Mutating a minibinder against an Escherichia coli ester cyclase

Target, ester cyclase from Escherichia coli: MKNSNEKLVHDFYQALEGYDFLTLKSLCSSDFVFYSQIDNPIHGVDGFIASETATLDGFRGFSMKPEVLISEADKVVAYVVFEGIHNNEMHGYKPTGKKYVFL

Starting binder: QSAKKIKEGLQFQFRIDPDITVGVALIDADNGDENELGDSAEEIAKKIANAIKNQIKKYREENGDDDFDDEELDELAELIKEAIKEVIRRFFRR

Predicted complex (target, then binder):
């Protein structure tokens, strides 16, 4: 891990992957905002958790890890690789049993 | 003494084929008042796009799909790089 900001982001994704929401909340500011698209802000870590788990619940046992972390000052760019099997209902879709890869 | 926290993040994605979506996240650990990625955006985008290209190639090879063109992968990587660079500049205020 190159610096404390890269460790922060690594720990963020590790906590999310493990559904360790206490740790995840501790890593985020009280005014945390996450854009699921550049024009779609989600305010607060609780809203972020709800949004992420609505999808991730369909892939229990998934992996989601930063493959590359590059930082400068307080900014980090992360290339995150996701891999999971659609094994549980999500967003009203029945599980297909198919493997999904978000490279 | 107090630990740094994540203030802001953005995820954006590309769909390469029905089973492959590529995701990149931009994270700001503080307010991000300084524009410290402006001149670095191209270099960072290059590194990320190359890593993505290599993962796509690896995934296709591991799944028996070797009916792909290295030139097409390079063109895709260039498009990915430009997209990442633009999002970095917009999100980190340049």
């Amino acid at each position: 891990m190159k610096n404390s900001n890269e460790k922060l982001v690594h720990d963020f994704y590790q906590a999310l992957e493990g559904y360790d929401f206490l740790t995840l909340k501790s890593l985020c500011s009280s005014d945390f905002v996450f854009y699921s698209q550049i024009d779609n802000p989600i305010h607060g870590v609780d809203g972020f958790i709800a949004s992420e788990t609505a999808t991730l619940d369909g892939f229990r046992g998934f992996s989601m890890k930063p493959e590359v972390l590059i930082s400068e000052a307080d900014k980090v760019v992360a290339y995150v690789v996701f891999e999971g099997i659609h094994n549980n209902e999500m967003h009203g879709y029945k599980p297909t049993g198919k493997k999904y890869v978000f490279l | 003494q107090s630990a740094k926290k994540i203030k802001e993040g953005l995820q954006f994605q590309f769909r390469i084929d029905p089973d492959i979506t590529v995701g990149v996240a931009l994270i700001d650990a503080d307010n991000g008042d300084e524009n410290e990625l402006g001149d670095s955006a191209e270099e960072i985008a290059k590194k990320i796009a190359n890593a993505i290209k290599n993962q796509i190639k690896k995934y296709r090879e591991e799944n028996g799909d070797d009916d792909f063109d290295d030139e097409e992968l390079d063109e895709l990587a260039e498009l990915i790089k430009e997209a990442i660079k633009e999002v970095i500049r917009r999100f980190f205020r340049r």

All structures and outcomes here are predicted by computation, and none has been measured.

1. What does Gly9Asn + Ala25Asp + Leu26Tyr + Ala51Val do to the binder? Gly9 makes backbone hydrogen bonds with target Val33 and Tyr35, and Ala25 with target Ala78. Leu26 touches target Val77, and Ala51 target Tyr79. Result: The variant comes out behind in the prediction, so the starting design remains the current lead. Asn9 and Asp25 both hydrogen-bond to target Tyr13, but Tyr26 loses the Val77 contact. Placing polar groups on a largely hydrophobic surface may cost more than the new bonds repay.

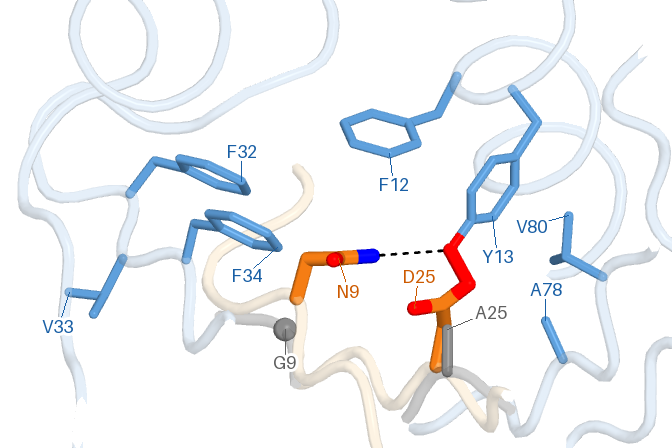
Gly9Asn and Ala25Asp near target Tyr13, Phe32 and Phe34, with old side chains gray, new ones orange and target residues blue. Only one of the repeated predictions is pictured each time, with dashes for its possible hydrogen bonds; the discussion ignores those that don't recur across predictions.

2. How does Glu36Val + Leu37Phe fare? In this binder loop, Glu36 has no lasting contact, while Leu37 rests against target Glu72 and Lys75. Result: The predicted effect is negative. Phe37 keeps both partners and adds target Val77, and Val36 grazes target Lys75. Binder Ile48 loses target Val68, so the larger ring may disturb the neighboring helix.

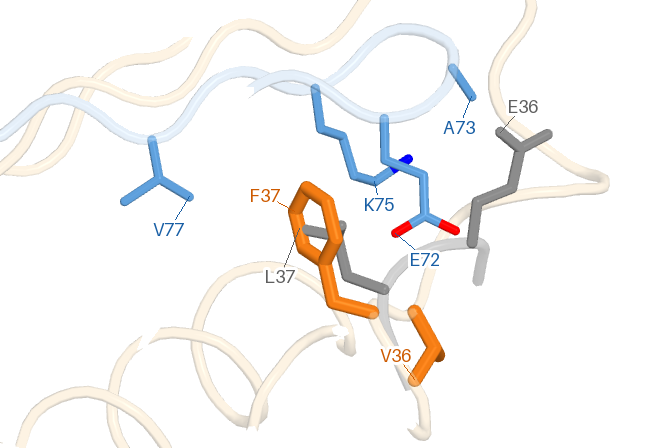
Leu37Phe and Glu36Val beside target Glu72, Lys75 and Val77.

3. What follows from Val22Ile + Ala25Gly in the binder's second strand? Val22 touches target Leu103, and Ala25 pairs with the backbone of target Ala78. Result: This pair comes out behind in the prediction. Both contacts survive, but binder Gly23 loses its backbone bond to target Val80. Glycine's flexibility may loosen the strand.

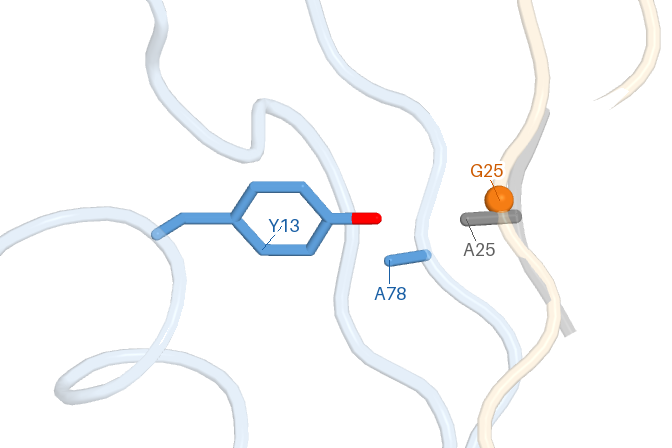
Ala25Gly with target Tyr13 and Ala78.

4. What about Leu37Ile + Ile48Phe + Ala51Val + Gln55Met? Leu37 meets target Glu72 and Lys75. The other three, in the binder's first helix, share target Tyr79; Ile48 also covers target Val68, Ile70 and Val77, and Gln55 hydrogen-bonds to target Glu67. Result: The predicted effect is strongly negative. Phe48, Val51 and Met55 all gain neighbors, but hydrogen bonds to target Glu67 and Glu72 disappear. The added bulk may keep the helix from seating well.

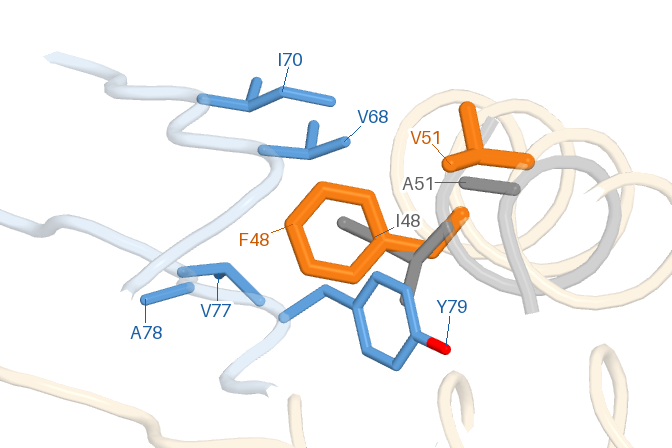
Ile48Phe and Ala51Val facing target Val68, Ile70, Val77 and Tyr79.

5. Where does Lys7Leu + Leu26Tyr + Ile27His + Phe92Tyr land? Lys7 and Ile27 pair with the target backbone at Val33 and Val76, respectively. Leu26 touches target Val77, Ile27 target Val9, and Phe92 target Lys75. Result: It comes out far behind in the prediction. The binder cannot be placed reliably, so its new contacts are unknown. Losing the aliphatic pair at binder positions 26 and 27 is one possible cause.

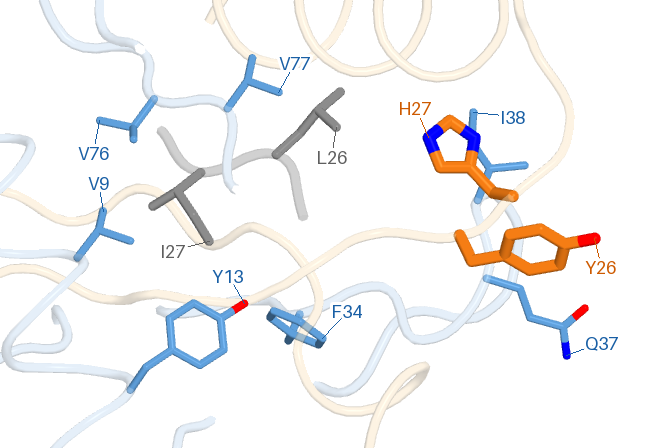
Ile27His and Leu26Tyr, overlaid on the earlier design's pose, near target Val9, Val76 and Val77.

6. What happens with Ile6Arg + Val22His? Ile6, in the binder's first strand, sits among target Leu8, Phe12 and Phe32 and makes backbone bonds with target Leu27 and Ser29. Val22 touches target Leu103. Result: The predicted effect is negative and large. The binder shifts, leaving Arg6 only brushing target Ser29, and His22 target Leu103. A charged side chain probably suits the hydrophobic pocket around position 6 poorly.

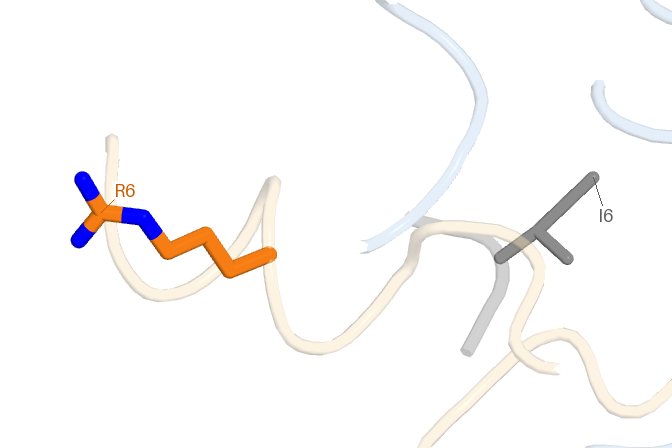
Ile6Arg, with the old binder overlaid on the new pose and no target residue near enough to draw.

7. How does Lys7Ser + Gly23Thr + Glu36Gly + Ser40Lys compare? Lys7 makes backbone bonds with target Val33, and Gly23 with target Val80 and Leu103. Glu36 has no regular partner, and Ser40 hydrogen-bonds to target Glu72. Result: The variant comes out ahead in the prediction, and all four mutations enter the current lead. Ser7 keeps its pairing, Thr23 keeps only the bond to Val80, Gly36 stays free, and Lys40 lies against Glu72. These contacts do not explain the gain, though a more positive charge near that target glutamate may help.

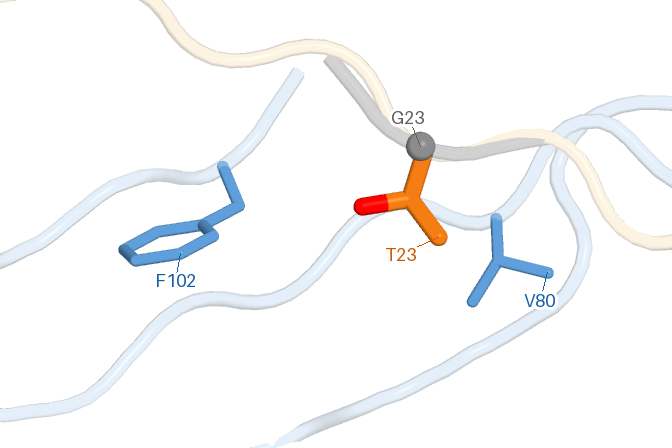
Gly23Thr with target Val80 and Phe102.

8. What does Gln11Glu + Val24Gln + Asp28Ala + Tyr59Leu do to the new lead? Gln11 touches target Phe34 and pairs with target Tyr35, while Val24 grazes target Val77 and Ala78. Asp28 lies near the similarly charged target Asp74, and Tyr59 covers target Val101 and Leu103. Result: In the prediction, it comes out far behind. No dependable bound arrangement emerges. A charge beside Phe34 or a polar group at binder position 24 could be responsible, but neither is tested alone.

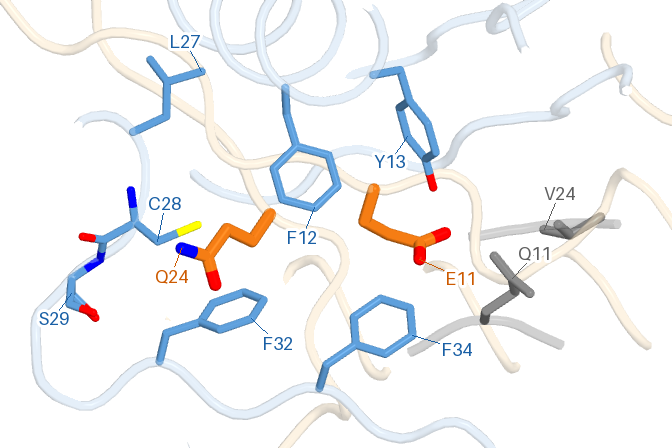
Gln11Glu and Val24Gln, overlaid on the earlier design's pose, with target Phe12, Tyr13 and Phe34.

9. What comes of Ser7Glu + Asp30Leu? Ser7 pairs with the backbone of target Val33, and the binder's loop residue Asp30 has no stable contact. Result: The effect is predicted to be negative. Glu7 keeps the pairing, Leu30 reaches target Asp74, and binder Asp28 settles against target Lys75. The contacts offer no clear reason for the setback.

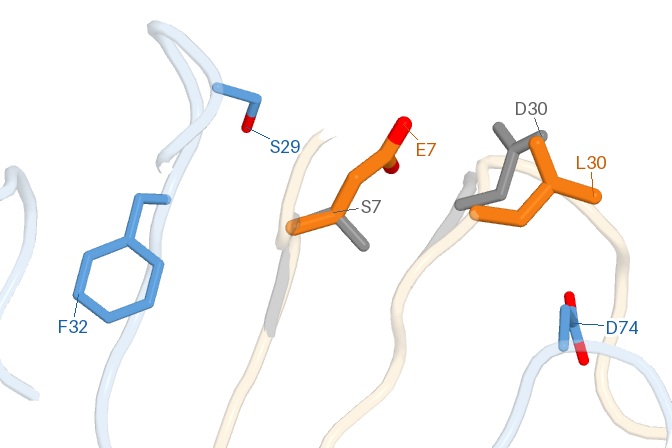
Ser7Glu and Asp30Leu with target Ser29, Phe32 and Asp74.

10. How does the binder respond to Asp28Ile + Ala51Val? Asp28 sits near target Asp74, and Ala51 only skims target Val68 and Tyr79. Result: The variant comes out behind the current lead in the prediction. Ile28 removes the like-charge pairing but makes little contact. Val51 now presses on Val68 and Tyr79 while binder Ile48 loses both, suggesting that valine displaces its neighbor on the helix.

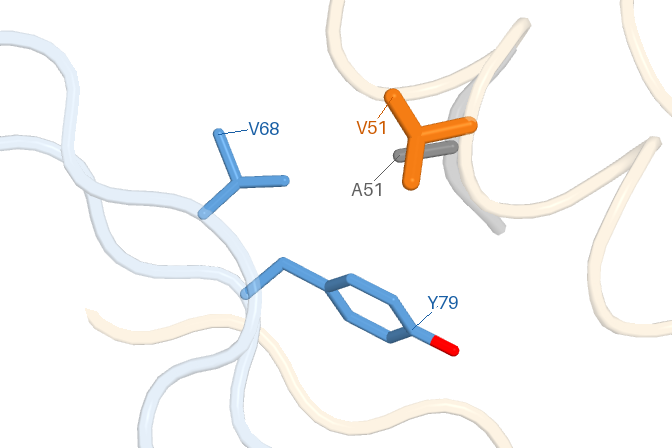
Ala51Val against target Val68 and Tyr79.

11. What is the effect of Lys5Glu + Ile6Asn + Glu8Gln + Arg90Lys? Lys5 hydrogen-bonds to the backbone of target Ser26 and lies along target Leu27 to Ser29. Ile6 fills its pocket, Glu8 grazes target Phe32, Val33 and Tyr35, and Arg90 touches target Ile38. Result: The predicted effect is negative. Gln8 leans on Val33, but Glu5 loses Ser26 and Leu27, Asn6 loses target Phe12, and Lys90 hardly reaches Ile38. As with arginine, a polar residue at position 6 probably fits less well than isoleucine.

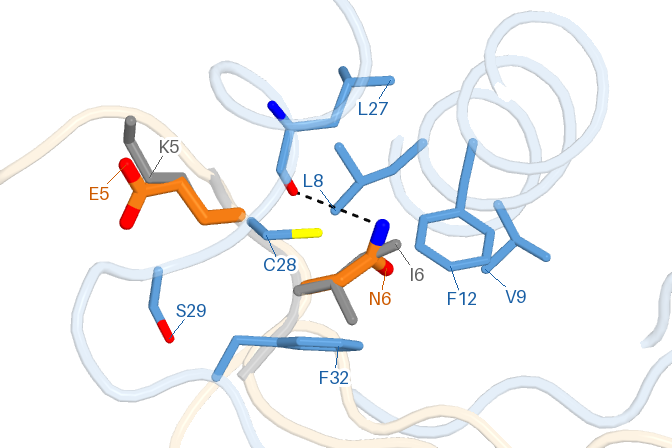
Ile6Asn and Lys5Glu among target Leu8, Phe12, Leu27 and Phe32.

12. Where does Glu8Arg + Ala25Leu + Tyr59Val + Ile88Leu stand? Glu8 skims the target strand around Val33, and Ala25 pairs with target Ala78. Tyr59 covers target Val101 and Leu103, and Ile88 touches target Val77. Result: It comes out behind in the prediction. Arg8 meets Val33, Leu88 keeps Val77, and Leu25 adds target Tyr13 and Phe34, but Val59 loses Val101. Crowding at position 25 or thinner coverage at 59 may outweigh the additions.

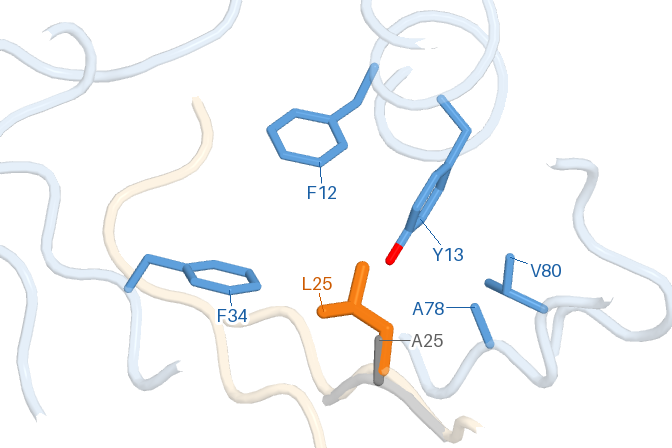
Ala25Leu near target Tyr13, Phe34 and Ala78.

13. What about Lys5His + Asp28Asn? Lys5 bonds to target Ser26 and lies along target Leu27 to Ser29, while Asp28 is close to target Asp74. Result: The two designs come out about level in the prediction, and the current lead stays. His5 keeps the packing without the hydrogen bond, and Asn28 lightly touches target Asp74 and Lys75. Either that bond and the charge repulsion matter little, or their removal cancels out.

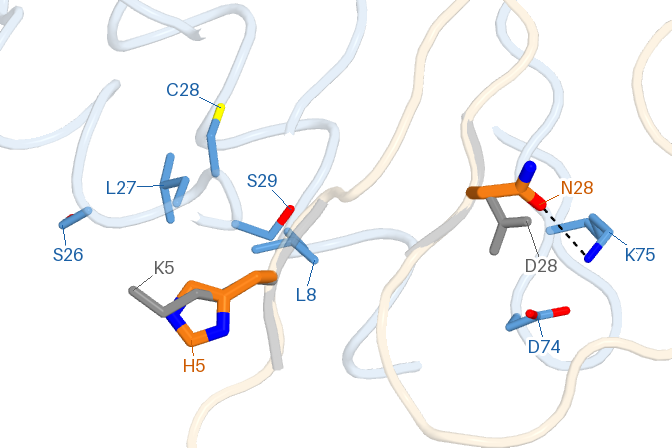
Lys5His and Asp28Asn with target Ser26, Leu27, Asp74 and Lys75.

14. What happens with Gly9Ile + Gln55Lys? Gly9 offers only backbone bonds to target Val33 and Tyr35. Gln55 hydrogen-bonds to target Glu67 and touches target Tyr79. Result: The predicted effect is positive, and both mutations join the current lead. Ile9 keeps the pairing and nestles against target Phe12, Phe32 and Phe34. Lys55 forms a salt bridge with Glu67 and lies against target Tyr79 and Leu103. The aromatic cluster plausibly prefers isoleucine to glycine or the asparagine tried earlier, although either mutation could supply the gain.

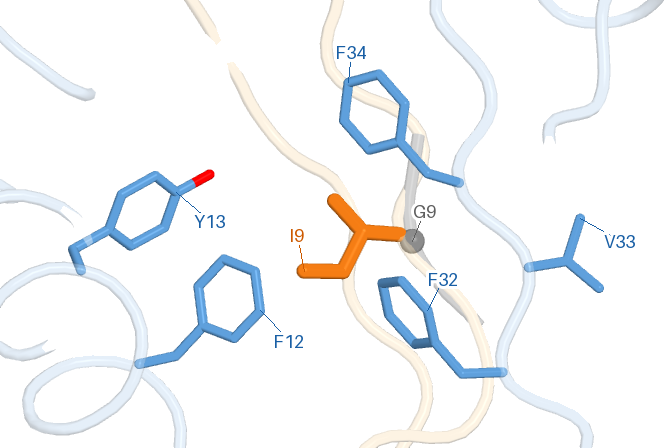
Gly9Ile among target Phe12, Phe32 and Phe34.

15. How does Ala25Glu + Ile44Val fare? Ala25 pairs with target Ala78, and Ile44, in the binder's first helix, touches target Ile70 and Val77. Result: This variant comes out behind in the prediction. Val44 keeps both partners. Glu25 hydrogen-bonds to target Tyr13, while binder Gln11 loses its own bond to that residue. The exchange may partly bury a charge for little return, much as aspartate may have done here.

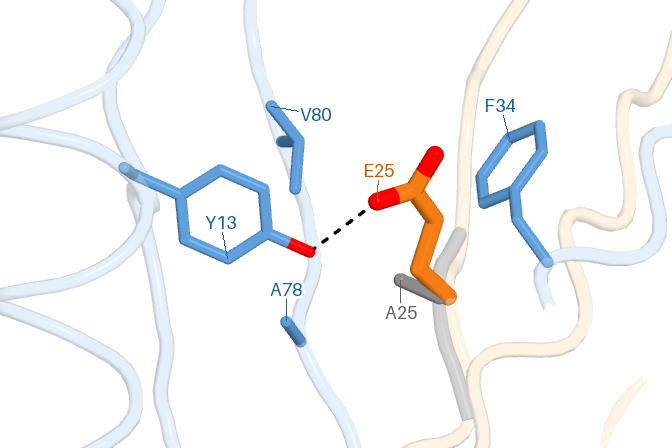
Ala25Glu beside target Tyr13, Phe34, Ala78 and Val80.

16. What follows from Lys4Met + Glu8Arg + Lys55Arg + Arg90Gln? Lys4 brushes target Asn5 and Leu8, Glu8 touches target Tyr35, Lys55 forms its salt bridge with target Glu67, and Arg90 meets target Ile38. Result: The predicted effect is roughly neutral, so the current lead is kept. Met4 remains peripheral, Arg8 and Gln90 keep their partners, and Arg55 preserves the salt bridge. Either positive side chain appears acceptable at position 55.

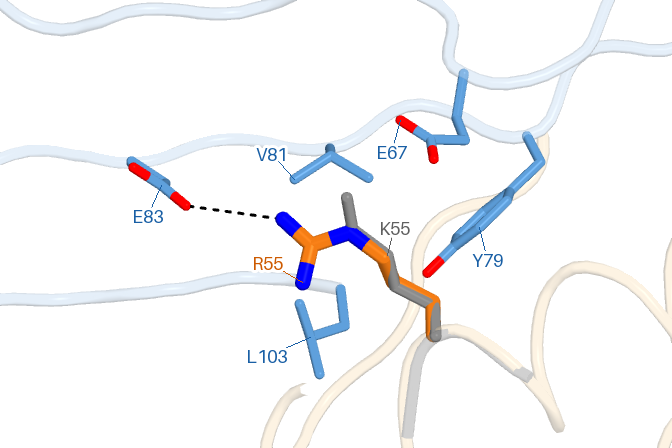
Lys55Arg with target Glu67, Tyr79 and Leu103.

The best design overall is variant 14, which carries Lys7Ser + Gly9Ile + Gly23Thr + Glu36Gly + Ser40Lys + Gln55Lys. It comes out ahead of the start in the prediction, with a confidently modelled interface.

Final binder: QSAKKISEILQFQFRIDPDITVTVALIDADNGDENGLGDKAEEIAKKIANAIKNKIKKYREENGDDDFDDEELDELAELIKEAIKEVIRRFFRR

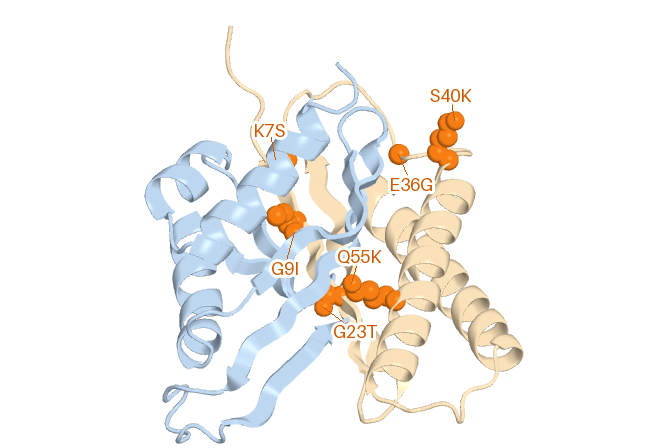
The final complex, with the target pale blue, the binder pale orange and side chains that differ from the start as orange spheres.

What does this target want from a binder? The predictions favor two binder strands that pair with the target backbone, one along target Leu27 to Tyr35 and the other along target Asp74 to Val80 and at Leu103. On the first strand, they favor isoleucine at positions 6 and 9, facing the target's cluster of phenylalanines. On the second, they favor aliphatic residues at 22, 24, 26 and 27, with alanine at 25.

In the binder's first helix, the favored pattern is isoleucine at 44, 48 and 52 over target Val68, Ile70, Val77 and Tyr79, with a small residue at 51. Lysine or arginine at 55 pairs with target Glu67, and tyrosine at 59 covers target Val101 and Leu103.

Every variant combines mutations, so these preferences are inferences. With that caution, the predictions argue against polar or charged residues at binder position 6, tyrosine at 26, valine at 51, and glycine, leucine or an acid at 25. They also discourage adding bulk where the helix already fits, since extra contacts there do not bring stronger predicted binding.